# Nanobody variants against a bacterial cupin domain protein

The target was a bacterial (S)-ureidoglycine aminohydrolase cupin domain-containing protein.

Target sequence: MAISVTSACPQSTINELGIRQWPIWTCEASTFPWTYAEQETCLLLEGEVTVKPEGGKPVRFGAGDLVVFPAGMSCIWEVHQAVRKHYRFG

Starting nanobody, numbered sequentially along the chain: EVQLVESGGGLVQPGGSLTLSCAASGFTSRSYVDAWYRQAPGKKRELVAAITSNGIKFYMDSVKGRFTISRDNAKNSVYLQMNSLRAEDTAVYYCARAVPGGRLSFSWGQGTLVTVSS

Co-folded model of the target and the binder:
Amino acid sequence: MAISVTSACPQSTINELGIRQWPIWTCEASTFPWTYAEQETCLLLEGEVTVKPEGGKPVRFGAGDLVVFPAGMSCIWEVHQAVRKHYRFG
Amino acid sequence: EVQLVESGGGLVQPGGSLTLSCAASGFTSRSYVDAWYRQAPGKKRELVAAITSNGIKFYMDSVKGRFTISRDNAKNSVYLQMNSLRAEDTAVYYCARAVPGGRLSFSWGQGTLVTVSS
């Protein structure tokens, strides 16, 4: 199970998936643990983040990136710059 | 809503040990993370250790090898065993539970003071 990053997600993909209608999540710079019961897909509008999965290598991503977090993953989020993102579970 | 109540703080000499406890009630989510944070005077609250709902444990480097987090699911309680305490571990320790939502949402306890001083 691996984190997937699409750098500079194309506008056509944003339109096709209807991402702008997904709810918004915000988070200030911080470090916190997380666990995923279900897959999350998100598009970062603002921010810079490193996520370190348990047993895996850190993954860095930022504004403009579409990121998919697999179900069953536990990790540490390190938010370097405040995040604003659209997100959807499932 | 989750309600969290910490206990076990106190005054201890350097090199000593303490066990912190956190009793949780009112839980409704399948996926969550329990964590201990601490806040020393004049500093930001910082993550110390965490345990996920499926039992995965994380420790910050400053406490690895000295602190152990554990959970008793039957009692809905989380523990932090703190060994080899140092003056720099002096802080108010907070139990927190993070649950899924549109914003990062932590439920926090009231805090329990740990003072490490000779």

All structures and changes in binding described here were computed, not measured.

## 1. R103K

Predicted binding to the target after R103K was essentially unchanged. Arg103, in the binder's CDR3 loop, only grazed target Trp25, and lysine did the same while preserving the positive charge. The starting design remained the reference, the best design so far and the basis for the next variant.

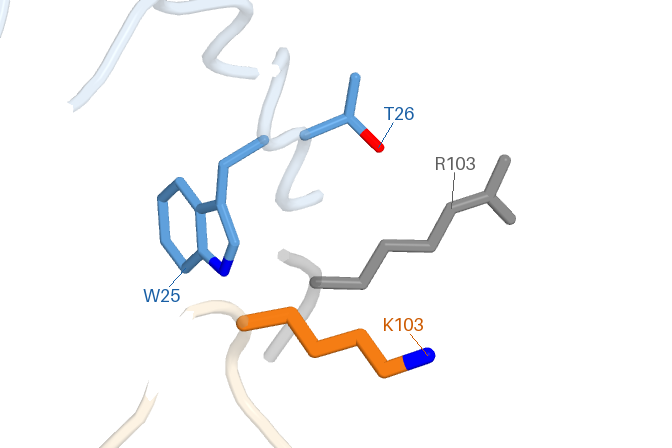
R103K beside target Trp25 and Thr26, with the old side chain in gray, the new one in orange and target residues in blue. In every panel, a dashed line is a polar contact in that particular model; the text goes by what most predictions agree on, which may be fewer bonds.

## 2. G102V

The model suggested that G102V left affinity about where it was. Gly102 in CDR3 had brushed target Ile24, Trp25, Thr26 and Tyr87. Valine packed against Tyr87 and hydrogen-bonded to it through its own backbone, but binder Thr52 lost its packing against target Thr35. The gain and loss may have offset each other, and the mutation was not kept.

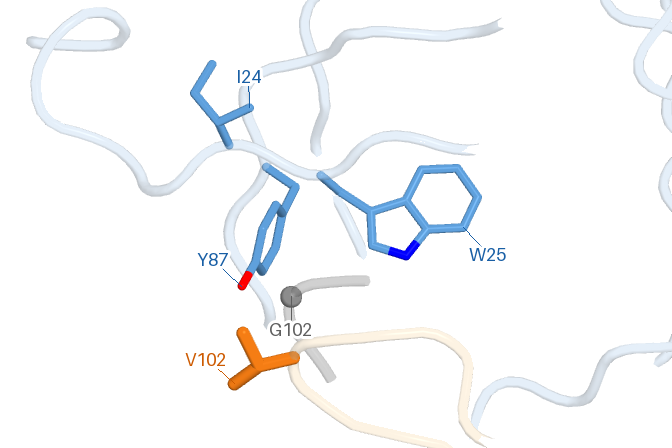
G102V with target Ile24, Trp25 and Tyr87.

## 3. F58K

According to the prediction, F58K made the binder worse at holding the target. Phe58 in CDR2 had rested against target Glu54, Ser74, Cys75 and Ile76. The variant could not be placed reliably, so its contacts were unknown. A flexible, charged side chain was probably a poor substitute for nonpolar packing, even with a glutamate nearby. Phe58 stayed.

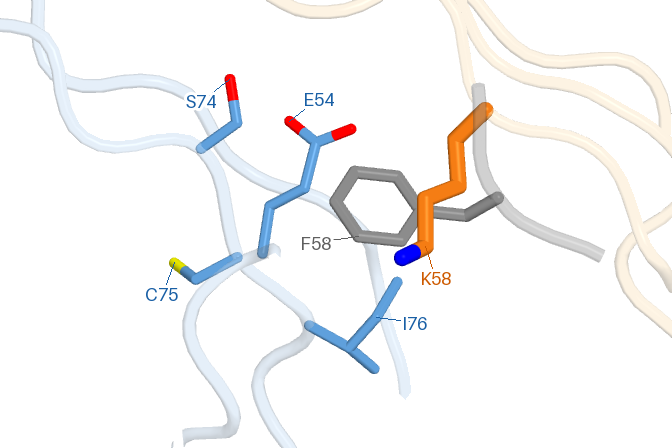
F58K with target Glu54, Ser74, Cys75 and Ile76.

## 4. A98I

In a word, the predicted result of A98I was better. Ala98 in CDR3 had packed against target Trp34, whereas isoleucine only skimmed target Phe32 and Pro33.

The gains lay elsewhere. Binder Phe58 reached target Pro33, and the backbones of binder Gly101 and Gly102 formed hydrogen bonds to target Trp25 and the Thr26 backbone, respectively. Binder Val33 and Thr52 lost their packing against target Thr35, as did binder Ile56 against target Glu54. The larger, branched side chain may have helped by changing how CDR3 sat. This variant became the reference.

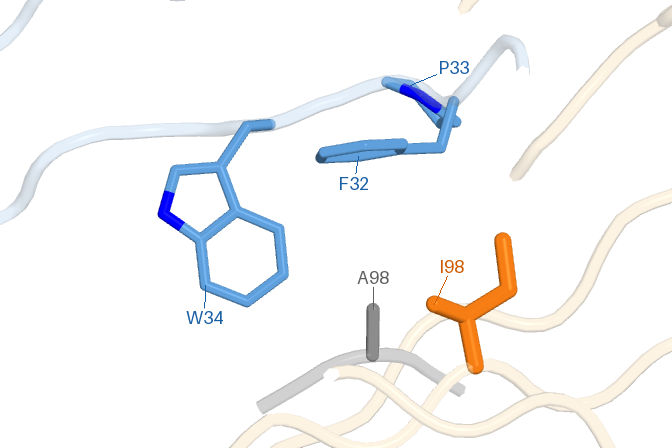
A98I with target Phe32, Pro33 and Trp34.

## 5. R103E

For R103E, the computed call was weaker binding than the reference. Glutamate, like arginine, made only glancing contact with target Trp25 and Thr26. Binder Phe58 gained packing against target Ile76, but binder Leu104 lost a backbone hydrogen bond with target Thr26, and binder Phe106 came away from target Ser30. Reversing the charge may have unsettled this stretch of CDR3. Arg103 was retained.

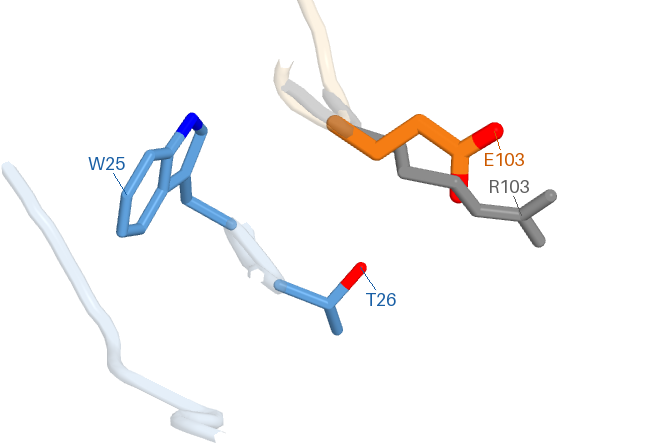
R103E with target Trp25 and Thr26.

## 6. I56N

Predicted binding after I56N was reduced. In this reference, Ile56 in CDR2 lay against target Thr35, which asparagine hardly reached. A polar amide offers less nonpolar surface and costs more to remove from water, which could account for the loss. The variant was dropped.

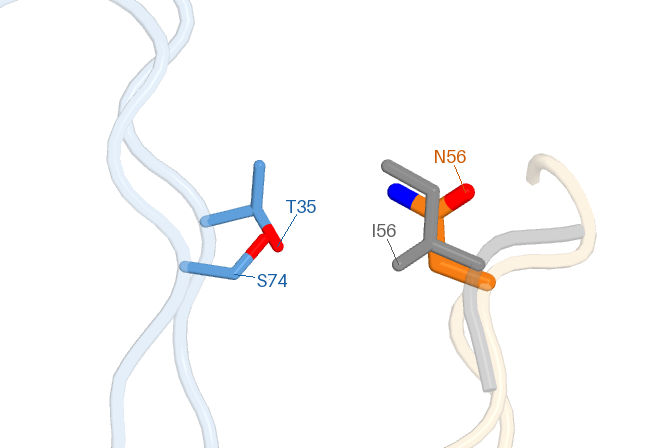
I56N with target Thr35 and Ser74.

## 7. A50V

The model suggested that A50V left affinity far lower than before. The methyl group of Ala50, in CDR2, had sat directly against target Pro33. No dependable arrangement of the complex emerged with valine. The likeliest reading was that the space beside the proline ring could not take two more methyl groups. Ala50 stayed.

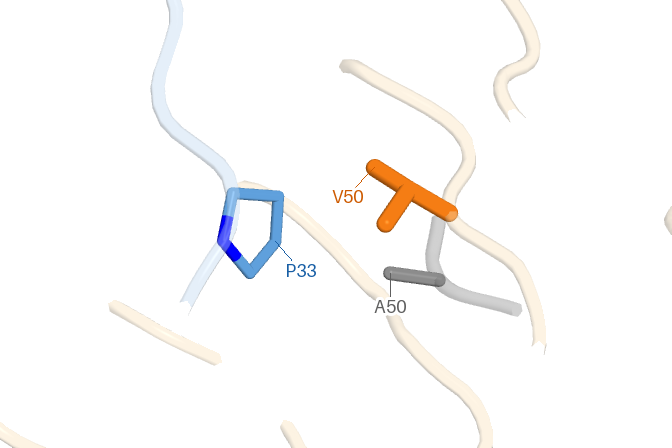
A50V with target Pro33.

## 8. P100G

According to the prediction, P100G made the binder better at holding the target. Pro100 in CDR3 had packed against target Trp34; glycine scarcely met it, and the binder shifted position. Binder Val33 and Thr52 regained target Thr35, and binder Ile56 regained target Glu54. In exchange, binder Phe58 left target Pro33, and the hydrogen bonds from binder Gly101 and Gly102 to target Trp25 and Thr26 disappeared.

Proline restricts the backbone while glycine frees it, so a more pliable CDR3 may have let the other loops settle onto the target. The new reference carried A98I + P100G.

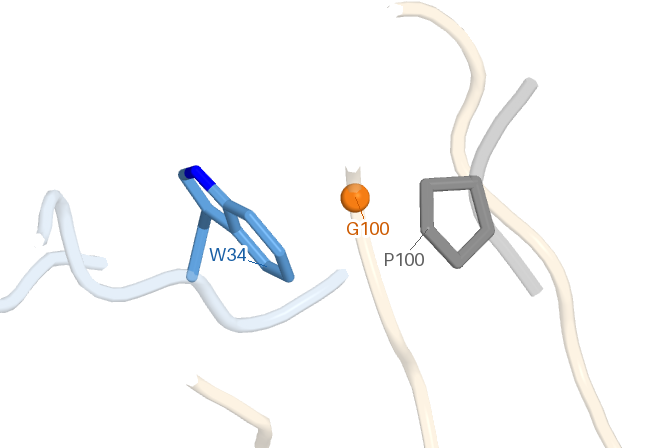
P100G with target Trp34.

## 9. R103K

Summed up in a word, the prediction for R103K on this reference was neutral. Binder Arg103 now packed against target Trp25, and lysine reduced that to a light touch. The packing therefore seemed to contribute little, at least while the positive charge was preserved. The reference did not change.

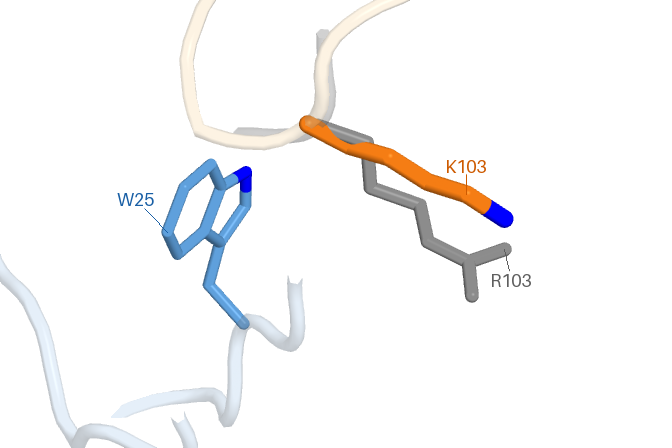
R103K with target Trp25.

## 10. N54D + V99T

For N54D + V99T, the computed call was binding on a par with the reference. Asn54 in CDR2 had brushed target Thr35 and Ser74, and aspartate made no lasting contact. In CDR3, valine and the similarly shaped threonine both just grazed target Trp34. Both positions appeared peripheral, although opposing effects could not be excluded. Neither mutation was kept.

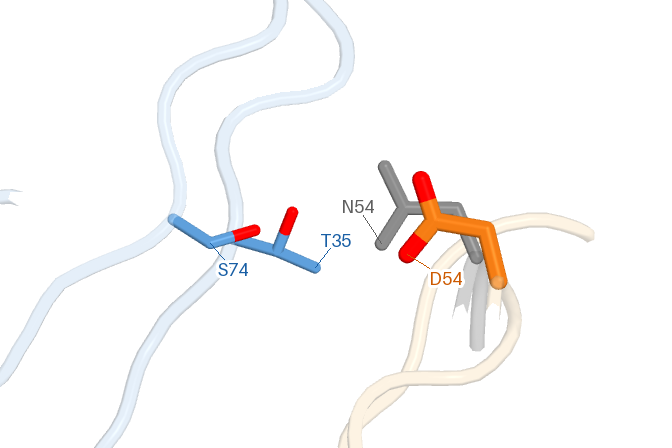
N54D with target Thr35 and Ser74.

## 11. V99I

Predicted binding after V99I was about the same. The extra carbon brought no new packing, and binder residue 99 still only skimmed target Trp34. This fitted a side chain lying at the margin of the interface. Val99 was retained.

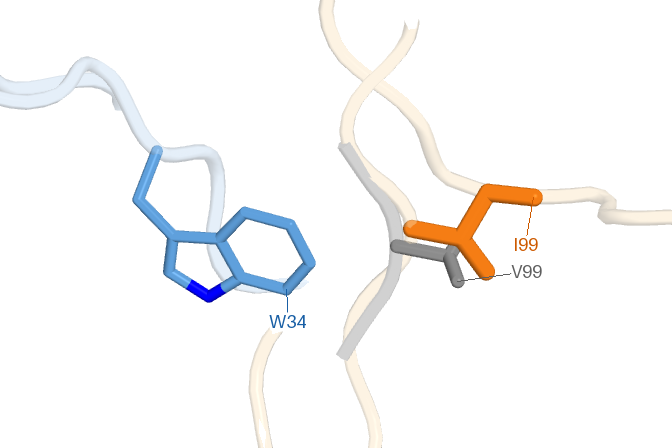
V99I with target Trp34.

## 12. I98K

The model suggested that I98K left affinity much lower. Binder Ile98 had by now settled against target Pro33 and Trp34, whereas lysine lay against Phe32 and Trp34. Binder Ser31 and Asn54 gained hydrogen bonds to the target's Thr35 backbone and Ser74, respectively, and binder Phe106 reached target Phe32. Packing was lost between binder Val33 and target Thr35, and between binder Met60 and target Ile76.

The cost of partly burying a charge among these rings probably outweighed the added contacts. Ile98 stayed.

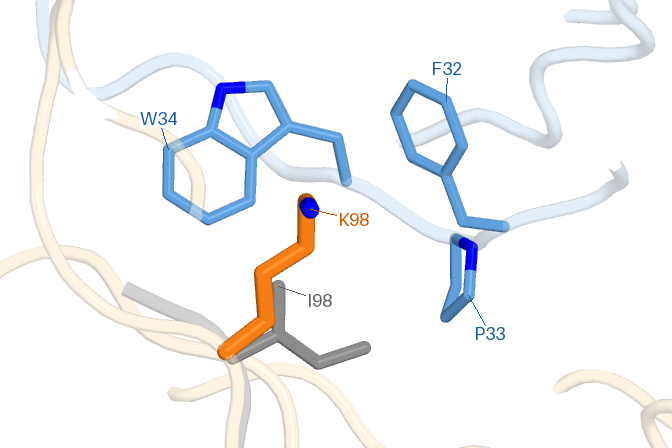
I98K with target Phe32, Pro33 and Trp34.

## 13. I56V + F58L

According to the prediction, I56V + F58L made the binder far better at holding the target. Both CDR2 side chains became smaller while staying hydrophobic. Val56 kept the contacts with target Glu54 and Ser74, and Leu58 kept target Glu54, Cys75 and Ile76 but gave up Ser74. Binder framework residue Leu47 gained packing against target Ile76. Binder Val33 lost target Thr35, and the binder's Gly102 backbone lost a hydrogen bond to target Tyr87.

Trimming the pair may have allowed a closer fit around target Ile76, though these modest contact changes did not fully explain so large a gain. Neither mutation was tested alone, so the credit belonged to the pair, and both entered the reference.

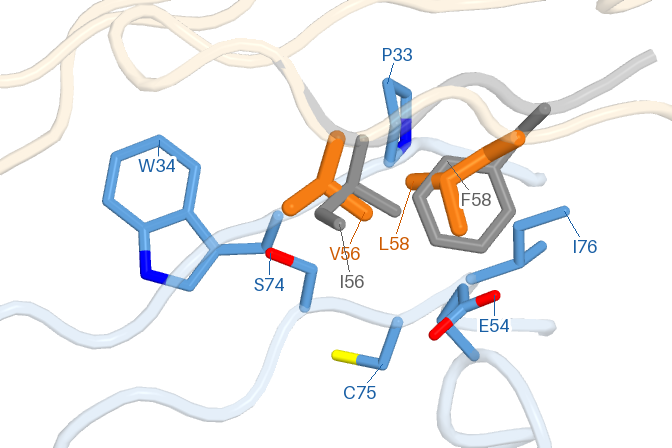
I56V + F58L with target Pro33, Trp34, Glu54, Ser74, Cys75 and Ile76.

## 14. I98W + G100I

Put briefly, the predicted result of I98W + G100I was far worse. Binder Ile98 had packed against target Pro33 and Trp34, with binder Gly100 just brushing Trp34. The variant gave no trustworthy bound structure. Tryptophan may have been too bulky, or isoleucine may have stiffened or crowded the loop, but their effects could not be separated. Both were discarded.

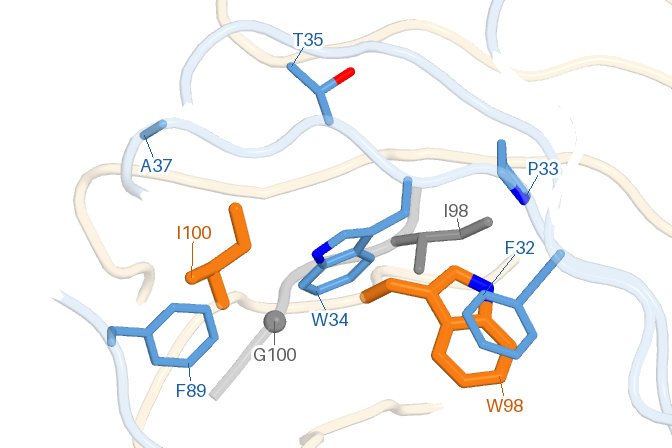
I98W + G100I with target Phe32, Pro33, Trp34, Thr35, Ala37 and Phe89.

## 15. L58H + R103K

For L58H + R103K, the computed call was much weaker binding than the reference. Histidine left the leucine's site at target Glu54, Cys75 and Ile76, instead meeting Pro33 and Ser74 and hydrogen-bonding to Thr35. Binder Lys103 grazed target Trp25, as arginine had, and also Thr26.

Binder Leu104 gained a backbone hydrogen bond with target Thr26 and packing against Cys27, while binder Phe106 reached target Ser30. However, binder Leu47, Thr52 and Val56 lost target Thr31, Thr35 and Ser74, respectively. Because R103K had twice been neutral on earlier references, the polar histidine was the likelier cause. Neither mutation was kept.

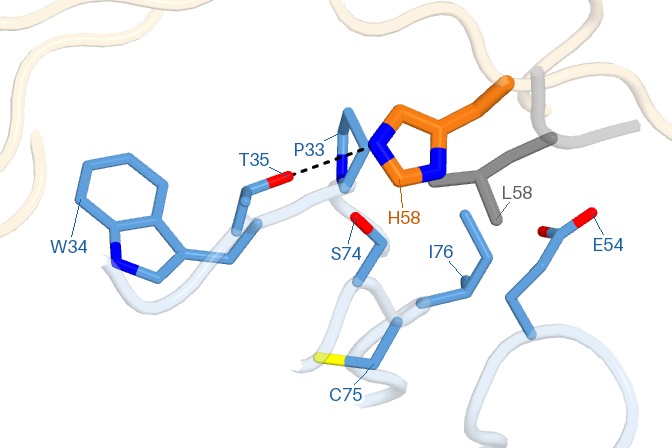
L58H with target Pro33, Trp34, Thr35, Glu54, Ser74, Cys75 and Ile76.

## 16. S31Y

Predicted binding after S31Y was effectively unchanged. Ser31 in CDR1 had hardly reached target Ala37, and tyrosine packed against it. Covering one small loop residue apparently added too little to matter, so Ser31 stayed.

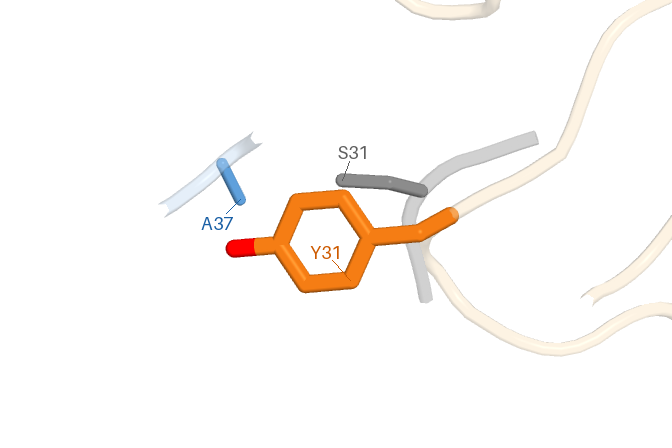
S31Y with target Ala37.

## 17. T52Y

The model suggested that T52Y left affinity far below that of the reference. Thr52 in CDR2 had packed against target Thr35 alone. Tyrosine spread across target Pro33, Trp34, Thr35 and Ser74 and hydrogen-bonded to the Cys75 backbone, while binder Leu104 and Phe106 picked up target Cys27 and Phe32.

Against that, binder Leu47, Val56 and Leu58 lost target Thr31, Ser74 and Glu54, respectively. The large ring seemed to win its own contacts by displacing well-fitted neighbours. The variant was dropped.

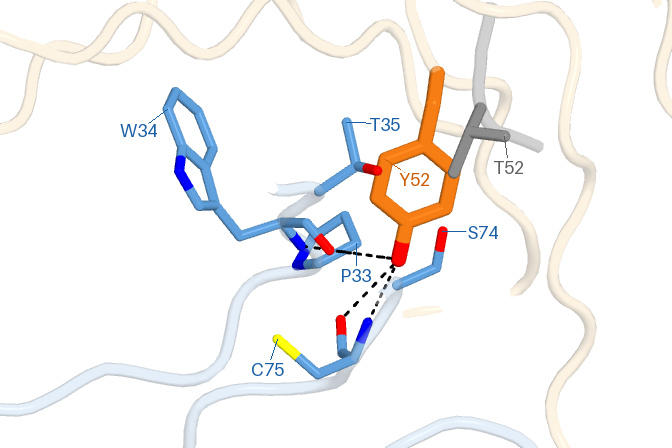
T52Y with target Pro33, Trp34, Thr35, Ser74 and Cys75.

## 18. L104Y

According to the prediction, L104Y weakened the binder's hold on the target. Leu104 in CDR3 had nestled against three aromatic target residues, Trp25, Phe32 and Trp34. Tyrosine kept the first two but lost Trp34, suggesting that a long, flat side chain fitted this cluster less well than a compact, branched one. Leu104 was retained.

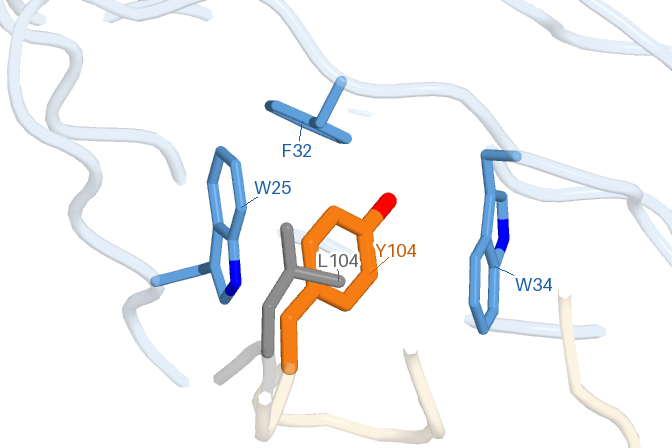
L104Y with target Trp25, Phe32 and Trp34.

## Final design

The best design carried I56V + F58L + A98I + P100G. It was predicted to bind far better than the starting nanobody, and its interface was modelled with confidence.

Final sequence: EVQLVESGGGLVQPGGSLTLSCAASGFTSRSYVDAWYRQAPGKKRELVAAITSNGVKLYMDSVKGRFTISRDNAKNSVYLQMNSLRAEDTAVYYCARIVGGGRLSFSWGQGTLVTVSS

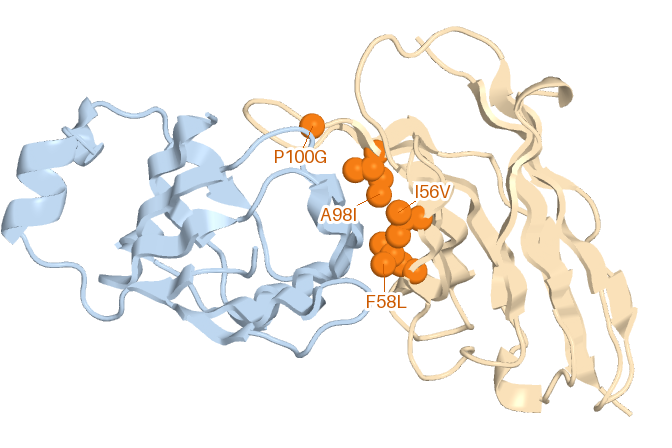
The whole final complex, with the target in pale blue, the binder in pale orange and the side chains that differ from the start as orange spheres.

## What the predictions favored

The predictions favored a snug, largely nonpolar fit over two parts of the target. The first was the strand from Thr31 to Thr35, together with Trp25. It was covered by binder Val33, Leu47, Ala50, Thr52, Ile98 and Leu104, with binder Tyr37 hydrogen-bonding to the target's Thr31 backbone. The second comprised target Glu54 and Ser74 to Ile76. It was held by binder Val56 and Leu58, supported by framework residues Leu47 and Met60.

In the binder's CDR2, the preferred side chains were small at positions 50 and 52, and modestly sized and aliphatic at 56 and 58, where valine and leucine did best as a pair. In CDR3, the preferences were isoleucine at 98, flexible glycine at 100 and leucine at 104. Position 103 accepted either arginine or lysine, and the substitutions tried at 31, 54, 99 and 102 made little difference.

The predictions disfavored added bulk at binder positions 50 and 52, tyrosine at 104, a negative charge at 103, and enlarging 98 and 100 together. Variants with polar or charged residues at 56, 58 or 98 also fared worse, even when they gained hydrogen bonds.